# Designing a nanobody against an OmpR/PhoB-type domain

The target is an OmpR/PhoB-type domain-containing protein from Chloroflexota: MNINELDLLQSLMQQLGAVIAYSRLKQKAWGDTVVTDAAVHMAIRRLHKKLNCSNRKVRLIRDHRGIGYSLSIP

The starting nanobody is: QVQLQESGGGLVQAGGSLRLSCAASGSIDANAIMTWYRQAPGKQREWVATMFSEDFMVYASSVEGRFTLSRDNAKNTVYLQMNSLKPEDTAVYYCNLDQDRRSYWGQGTQVTVSS

Backbone model:
Amino acid sequence: MNINELDLLQSLMQQLGAVIAYSRLKQKAWGDTVVTDAAVHMAIRRLHKKLNCSNRKVRLIRDHRGIGYSLSIP
Amino acid sequence: QVQLQESGGGLVQAGGSLRLSCAASGSIDANAIMTWYRQAPGKQREWVATMFSEDFMVYASSVEGRFTLSRDNAKNTVYLQMNSLKPEDTAVYYCNLDQDRRSYWGQGTQVTVSS
Repeated sequence: MNINELDLLQSLMQQLGAVIAYSRLKQKAWGDTVVTDAAVHMAIRRLHKKLNCSNRKVRLIRDHRGIGYSLSIP
Repeated sequence: QVQLQESGGGLVQAGGSLRLSCAASGSIDANAIMTWYRQAPGKQREWVATMFSEDFMVYASSVEGRFTLSRDNAKNTVYLQMNSLKPEDTAVYYCNLDQDRRSYWGQGTQVTVSS
């Protein structure tokens, strides 16, 4: 798990169920480094795969296209 | 079914330490997710820390560096070591176990940090 993935997970966990905007996720995980939405999407995909490997009863990370991501507990 | 019991709460002065325990009545799966939440009076429940595995723990930014998760599988217990406590850490602390498509909650333990 790299630092960007941990920062994204921390951000989503701090507001479980809430949609966190792409811009807030970028700021939390990469700070002032300019990154694309694609970089965020790839980091979320890697994170989602690791959560599945760590726990098969996965808490869903949902993409709210054009807005952001949320993590919910089933 | 699994029952959870939190313990280790109490009154402590700022800068002090407490160790919370979350004891399960049955086995905790290797893939179980153990989470601590806290709720201060008049506030919404706040995520504190999650253990996804013994090597994969995530902490809220407000407690990172001060709080540490650990697990004793022989005792079916997860611990939250809380150091450098601040008055803003005052809350009822709840543990949650998520395994077998079920979520289990304890009754909570009160932590009070005086200034």

The target site combines helix residues L6, L9, Q10, M13, Q14, K50 and L51 with loop residues M1, L16, N52, N55, R56, K57, V58, L60, I73 and P74. Numbering is sequential along each chain, rather than following an antibody scheme.

All structures and binding effects here are computed, and only experiments could confirm them. Each trial mutates the nanobody, or binder, building on the best design so far. Initially that is the starting design, which has no reliable pose and so no contacts to describe.

1. What do F52D and F56I in CDR2 do alongside D98S in CDR3? The variant scores below the start. It loses two aromatic rings and still has no dependable placement, so contacts cannot explain the drop.

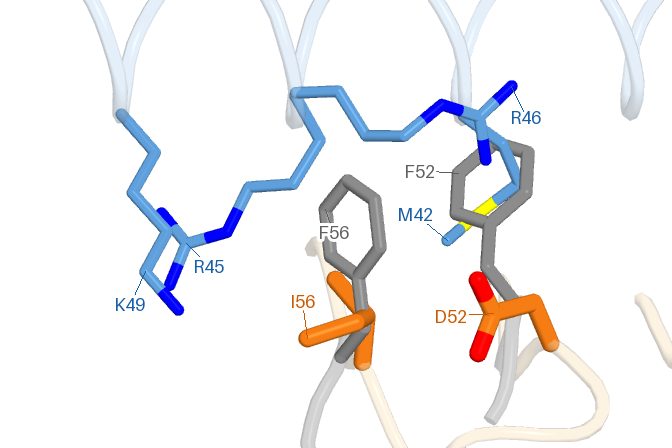
F56I and F52D near target M42, R45, R46 and K49, with the old binder laid onto the new pose (old side chains gray, new orange, target blue). The close-ups each come from a single predicted structure, whose polar contacts are dashed; the discussion ignores those that don't recur across predictions.

2. How does N31T in CDR1 fare with Q99D and R101Y in CDR3? This design ranks lower than the start. Its net charge is more negative, and its position on the target remains uncertain.

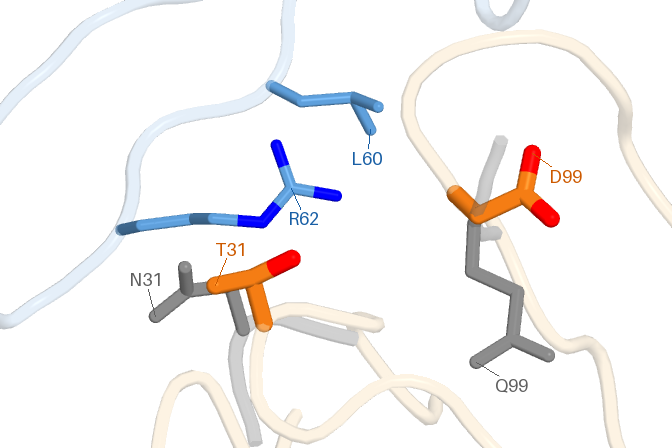
N31T and Q99D near target L60 and R62, with the old binder laid onto the new pose.

3. What follows from F52L, F56Y and V58I, all in CDR2? The result is a poorer predicted binder. These side chains remain largely hydrophobic, and no credible pose emerges.

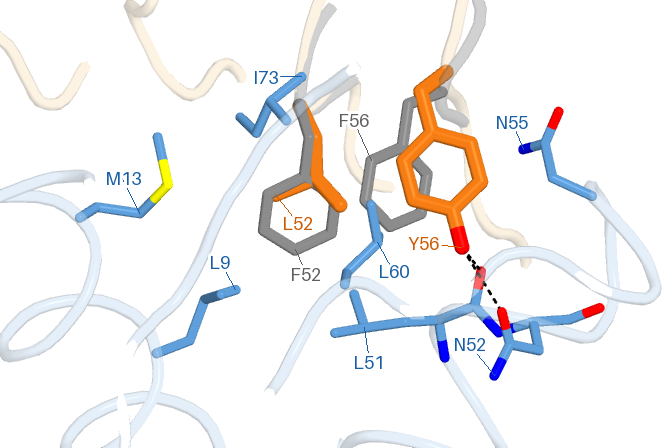
F56Y and F52L near target L9, M13, L51 and I73, with the old binder laid onto the new pose.

4. What about F52S with D98E, which shrinks one side chain and lengthens an acidic one? The pair is predicted to be deleterious, again without a trustworthy interface to show why.

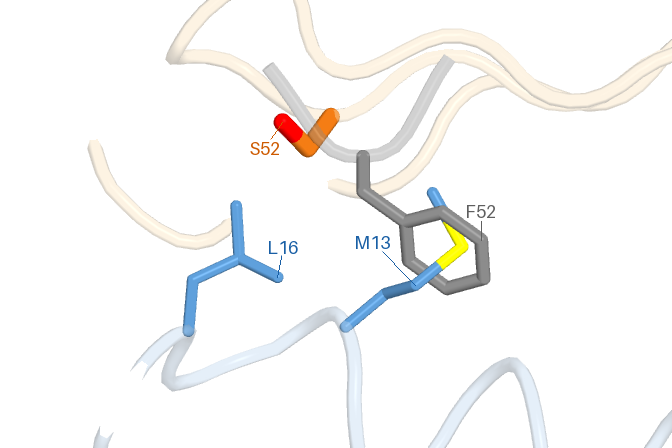
F52S near target M13 and L16, with the old binder laid onto the new pose.

5. How do I33P in CDR1 and R101G in CDR3 affect the design? It scores below the start. Proline restricts a backbone and glycine loosens one, but the binder's placement stays unresolved.

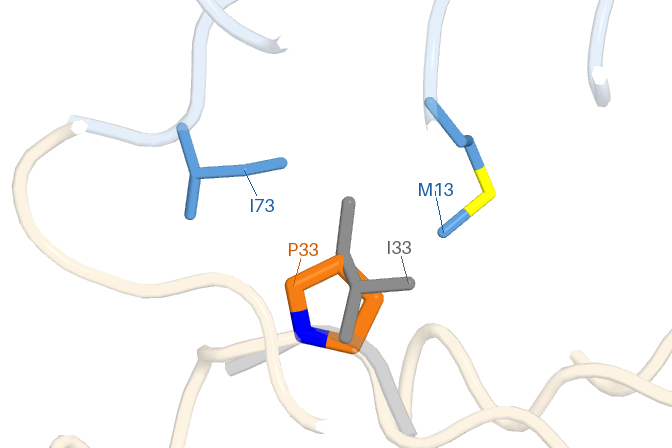
I33P near target M13 and I73, with the old binder laid onto the new pose.

6. What happens when I33T and F52Y each introduce a hydroxyl group? The variant ranks lower and has no convincing pose. The starting sequence remains the best design so far.

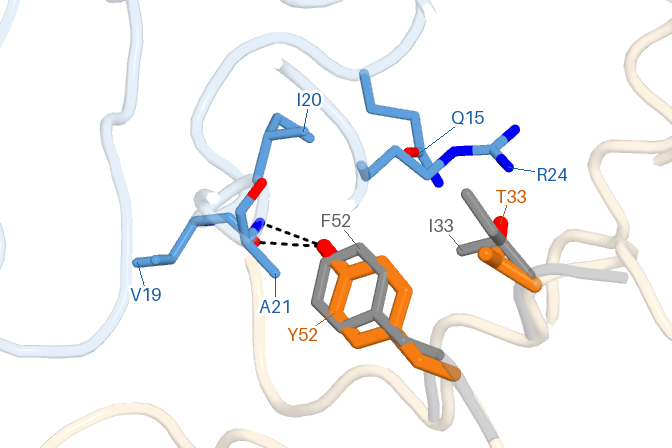
F52Y and I33T near target Q15, V19, I20 and R24, with the old binder laid onto the new pose.

7. What do F52W, F56I and D98N do together? They give a far better predicted binder, and all three are carried forward. In a now well-defined pose, W52 lies against target L9, M13, L51, L60, L71 and I73, and I56 against target M1, K50 and L51. N98 touches target I73 and hydrogen-bonds to the P74 backbone. Covering this hydrophobic patch probably helps, though no single mutation can be credited.

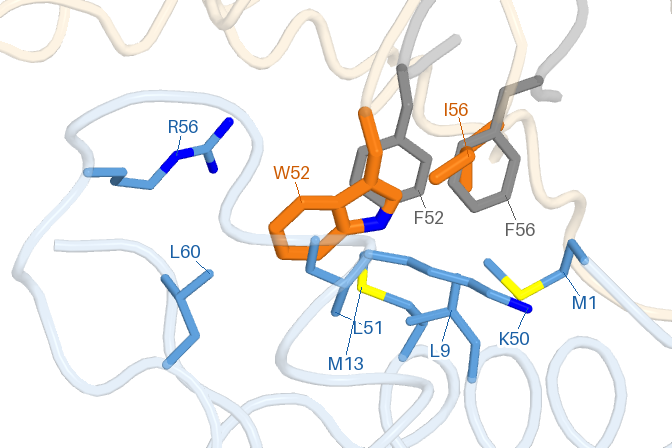
F52W and F56I with target M1, L9, M13, K50, L51 and L60.

8. What is the effect of N31R, I56D and Y59R? The backbones of binder N31 and Y59 hydrogen-bond to target R56 and Q10, respectively, while I56 contacts target M1, K50 and L51. The variant scores far below the best design so far and loses its defined pose. Aspartate may suit the greasy pocket poorly, and R31 may repel target R56.

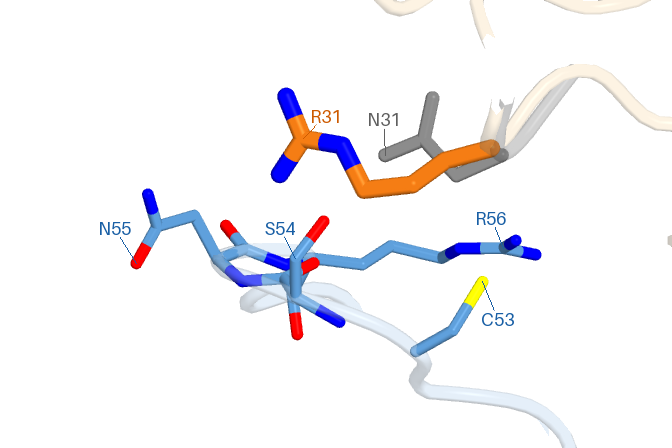
N31R near target S54, N55 and R56, with the variant laid onto the earlier design's pose.

9. How do N31F, V58S and Y59W fare? Besides the backbone bonds at 31 and 59, this trial involves binder V58, which rests on target L9 and Q10. The set is predicted to be strongly deleterious, leaving no reliable pose. Serine may sacrifice useful packing, or the larger rings may not fit.

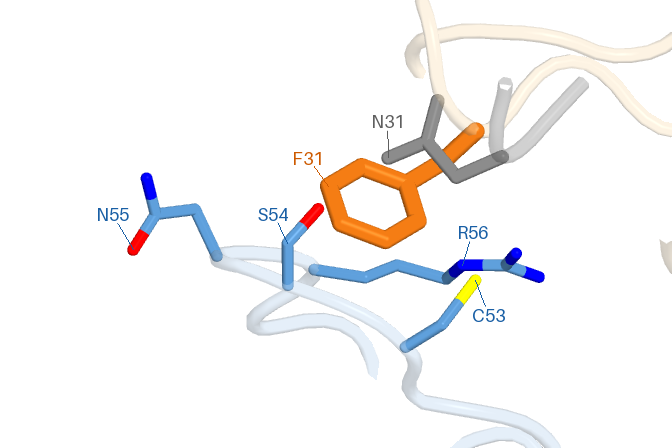
N31F near target C53, S54 and R56, with the variant laid onto the earlier design's pose.

10. What if V58S comes with I33Y and T35D in CDR1? Binder I33 contacts target R56 and I73, T35 grazes I73, and V58 meets L9 and Q10. The design ranks far lower, and its placement becomes uncertain. V58S is again a suspect, but so are added bulk and charge beside target I73.

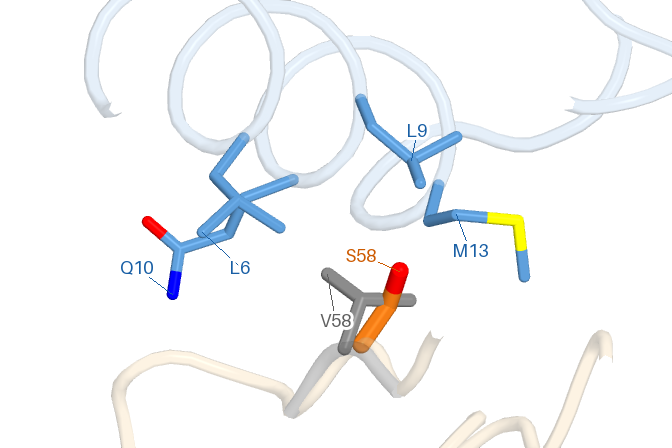
V58S near target L6, L9, Q10 and M13, with the variant laid onto the earlier design's pose.

11. What do V58N and Y59H do to the stretch of CDR2 that meets target L9 and Q10? They make a poorer predicted binder with a different pose. N58 hydrogen-bonds to the target L51 backbone, and the H59 backbone to target N52. These bonds apparently do not repay the loss of the earlier arrangement.

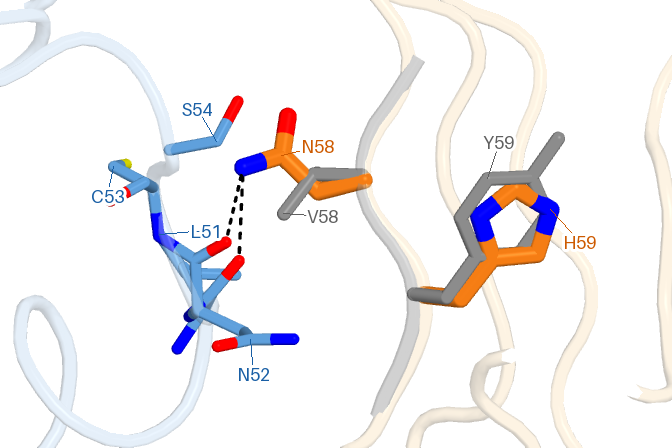
V58N and Y59H near target L51, N52, C53 and S54, with the old binder laid onto the new pose.

12. What comes of A32G, T50S and W52F? Binder A32 has no steady contact, T50 touches target M13, and W52 spans the hydrophobic patch. The variant ranks higher and becomes the best design so far. G32 still lacks steady contact, S50 only brushes M13, and F52 keeps target L9, M13, L51 and L60. Binder I33 gains target L60, and binder R101 gains target V58. Smaller side chains may let neighbouring residues settle closer.

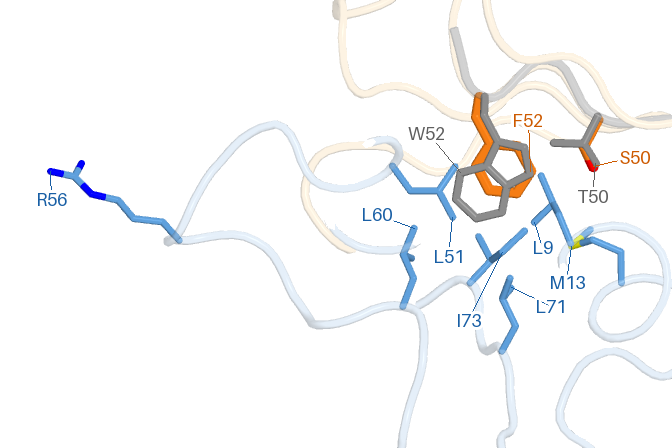
W52F and T50S with target L9, M13, L51, L60, L71 and I73.

13. How do N31D, I56Y and R101D compare? Binder N31 now grazes target S54, I56 meets target M1, K50 and L51, and R101 touches target V58. The variant scores below the best design so far, and its pose shifts. D31 and D101 make backbone hydrogen bonds to target R56 and P74, respectively, but Y56 loses M1. Despite gains elsewhere, binder F52 also loses target M13, and W47 loses Q14. Tyrosine's bulk may displace the binder.

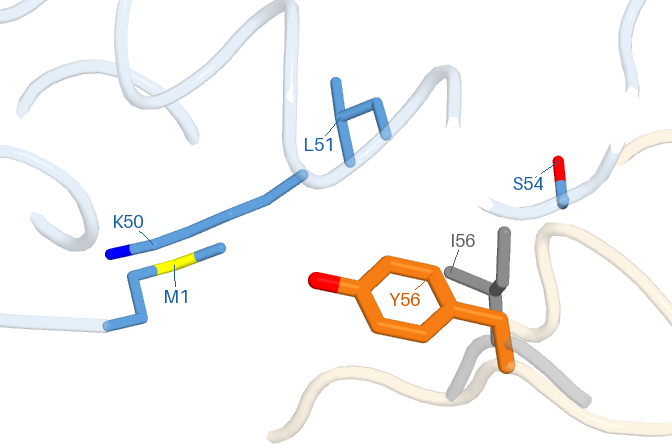
I56Y near target M1, K50, L51 and S54, with the old binder laid onto the new pose.

14. What about N31Y, F52V and I56F? Binder N31 barely reaches the target, whereas F52 and I56 flank target L51. The combination is predicted to be deleterious and adopts another pose. Y31 moves to target Q10, M13 and Q14, V52 keeps only L9 and M13, and F56 meets M13, L51 and I73. Moving the ring from 52 to 56 may spoil the fit.

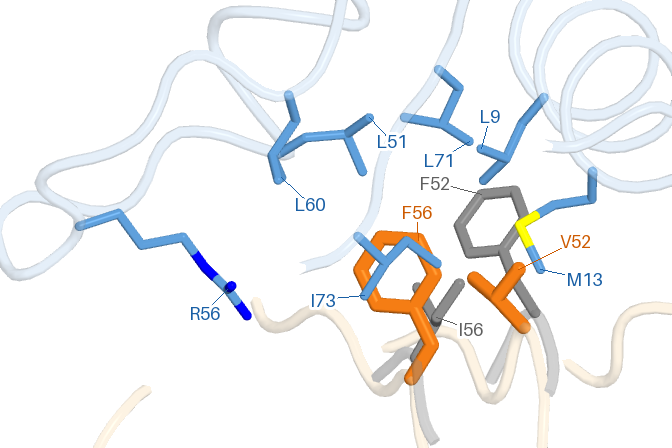
I56F and F52V near target L9, M13, L51 and I73, with the old binder laid onto the new pose.

15. What happens with N31D and R101E, at residues that graze target S54 and touch target V58, respectively? The pair is predicted to be beneficial and is carried forward. The D31 backbone hydrogen-bonds to target R56, while E101 lies against target K57 and bonds to its backbone. Binder N98 gains hydrogen bonds to R56, although I33 and F52 lose target L60. Negative charge plausibly suits this basic loop, but the acidic changes in trial 13 show that it guarantees nothing.

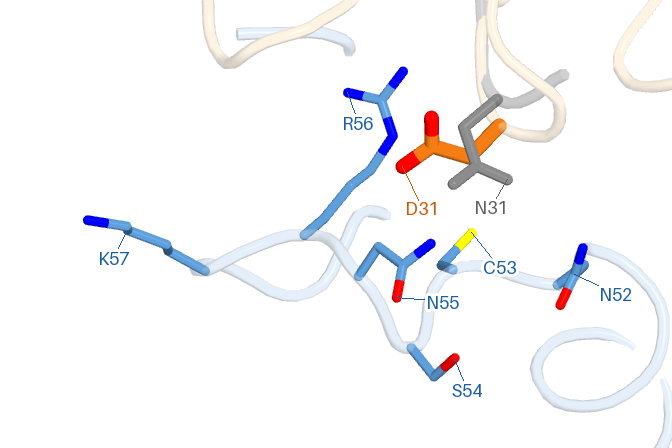
N31D with target N52, S54, N55, R56 and K57.

16. How does F52W fare with D100N and S103E in CDR3? Binder F52 contacts target L9, M13 and L51, D100 has no steady partner, and S103 skims target P74. The design ranks far lower. W52 adds target R56, L60, L71 and I73, while neither N100 nor E103 makes steady contact. Binder N98 loses its hydrogen bonds to R56 and P74, which may explain the drop.

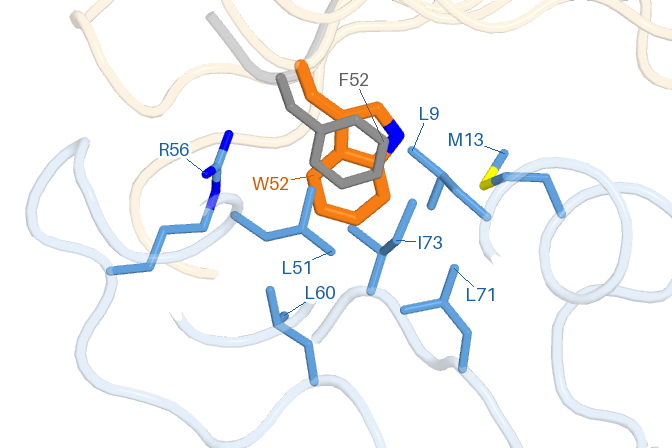
F52W with target L9, M13, L51, R56, L60 and I73.

17. What if F52W comes with A30S and R102E? Binder F52 covers target L9, M13 and L51, A30 brushes target N52, and R102 has no steady contact. The set is predicted to be neutral and is not kept. W52 adds target L60, L71 and I73, while S30 and E102 engage no more than before. Tryptophan thus seems tolerated, suggesting that the CDR3 mutations contributed to the drop in trial 16.

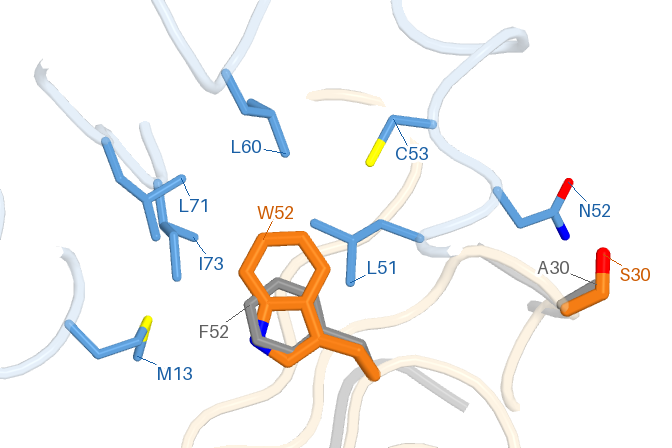
F52W and A30S with target M13, L51, N52, L60 and I73.

The best design overall comes from trial 15: QVQLQESGGGLVQAGGSLRLSCAASGSIDADGIMTWYRQAPGKQREWVASMFSEDIMVYASSVEGRFTLSRDNAKNTVYLQMNSLKPEDTAVYYCNLNQDERSYWGQGTQVTVSS

It carries N31D, A32G, T50S, F56I, D98N and R101E, has a confidently modelled interface, and ranks far higher than the start.

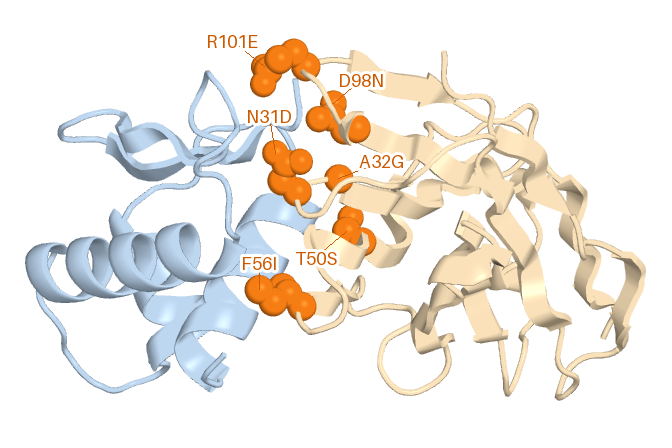
The final complex, with the target pale blue, the binder pale orange and side chains that differ from the start as orange spheres.

The predictions favor a hydrophobic centre: phenylalanine or tryptophan at binder 52 over target L9, M13 and L51, isoleucine at 56 against M1, K50 and L51, and valine at 58 on L9 and Q10. Binder I33 covers target R56 and I73. Framework residues Y37 and W47 add packing, while E64 and the backbones of Y59 and S61 hydrogen-bond to target Q10 or Q14.

At the edge, they favor asparagine at binder 98, bonded to target R56 and P74, with aspartate at 31 and glutamate at 101 beside the target's basic R56 and K57.

The predictions discourage aromatic or acidic residues at binder 56, small polar ones at 58, bulky ones at 31, and changes that disturb N98's hydrogen bonds. Every mutation was tested in combination, so these preferences remain inferences.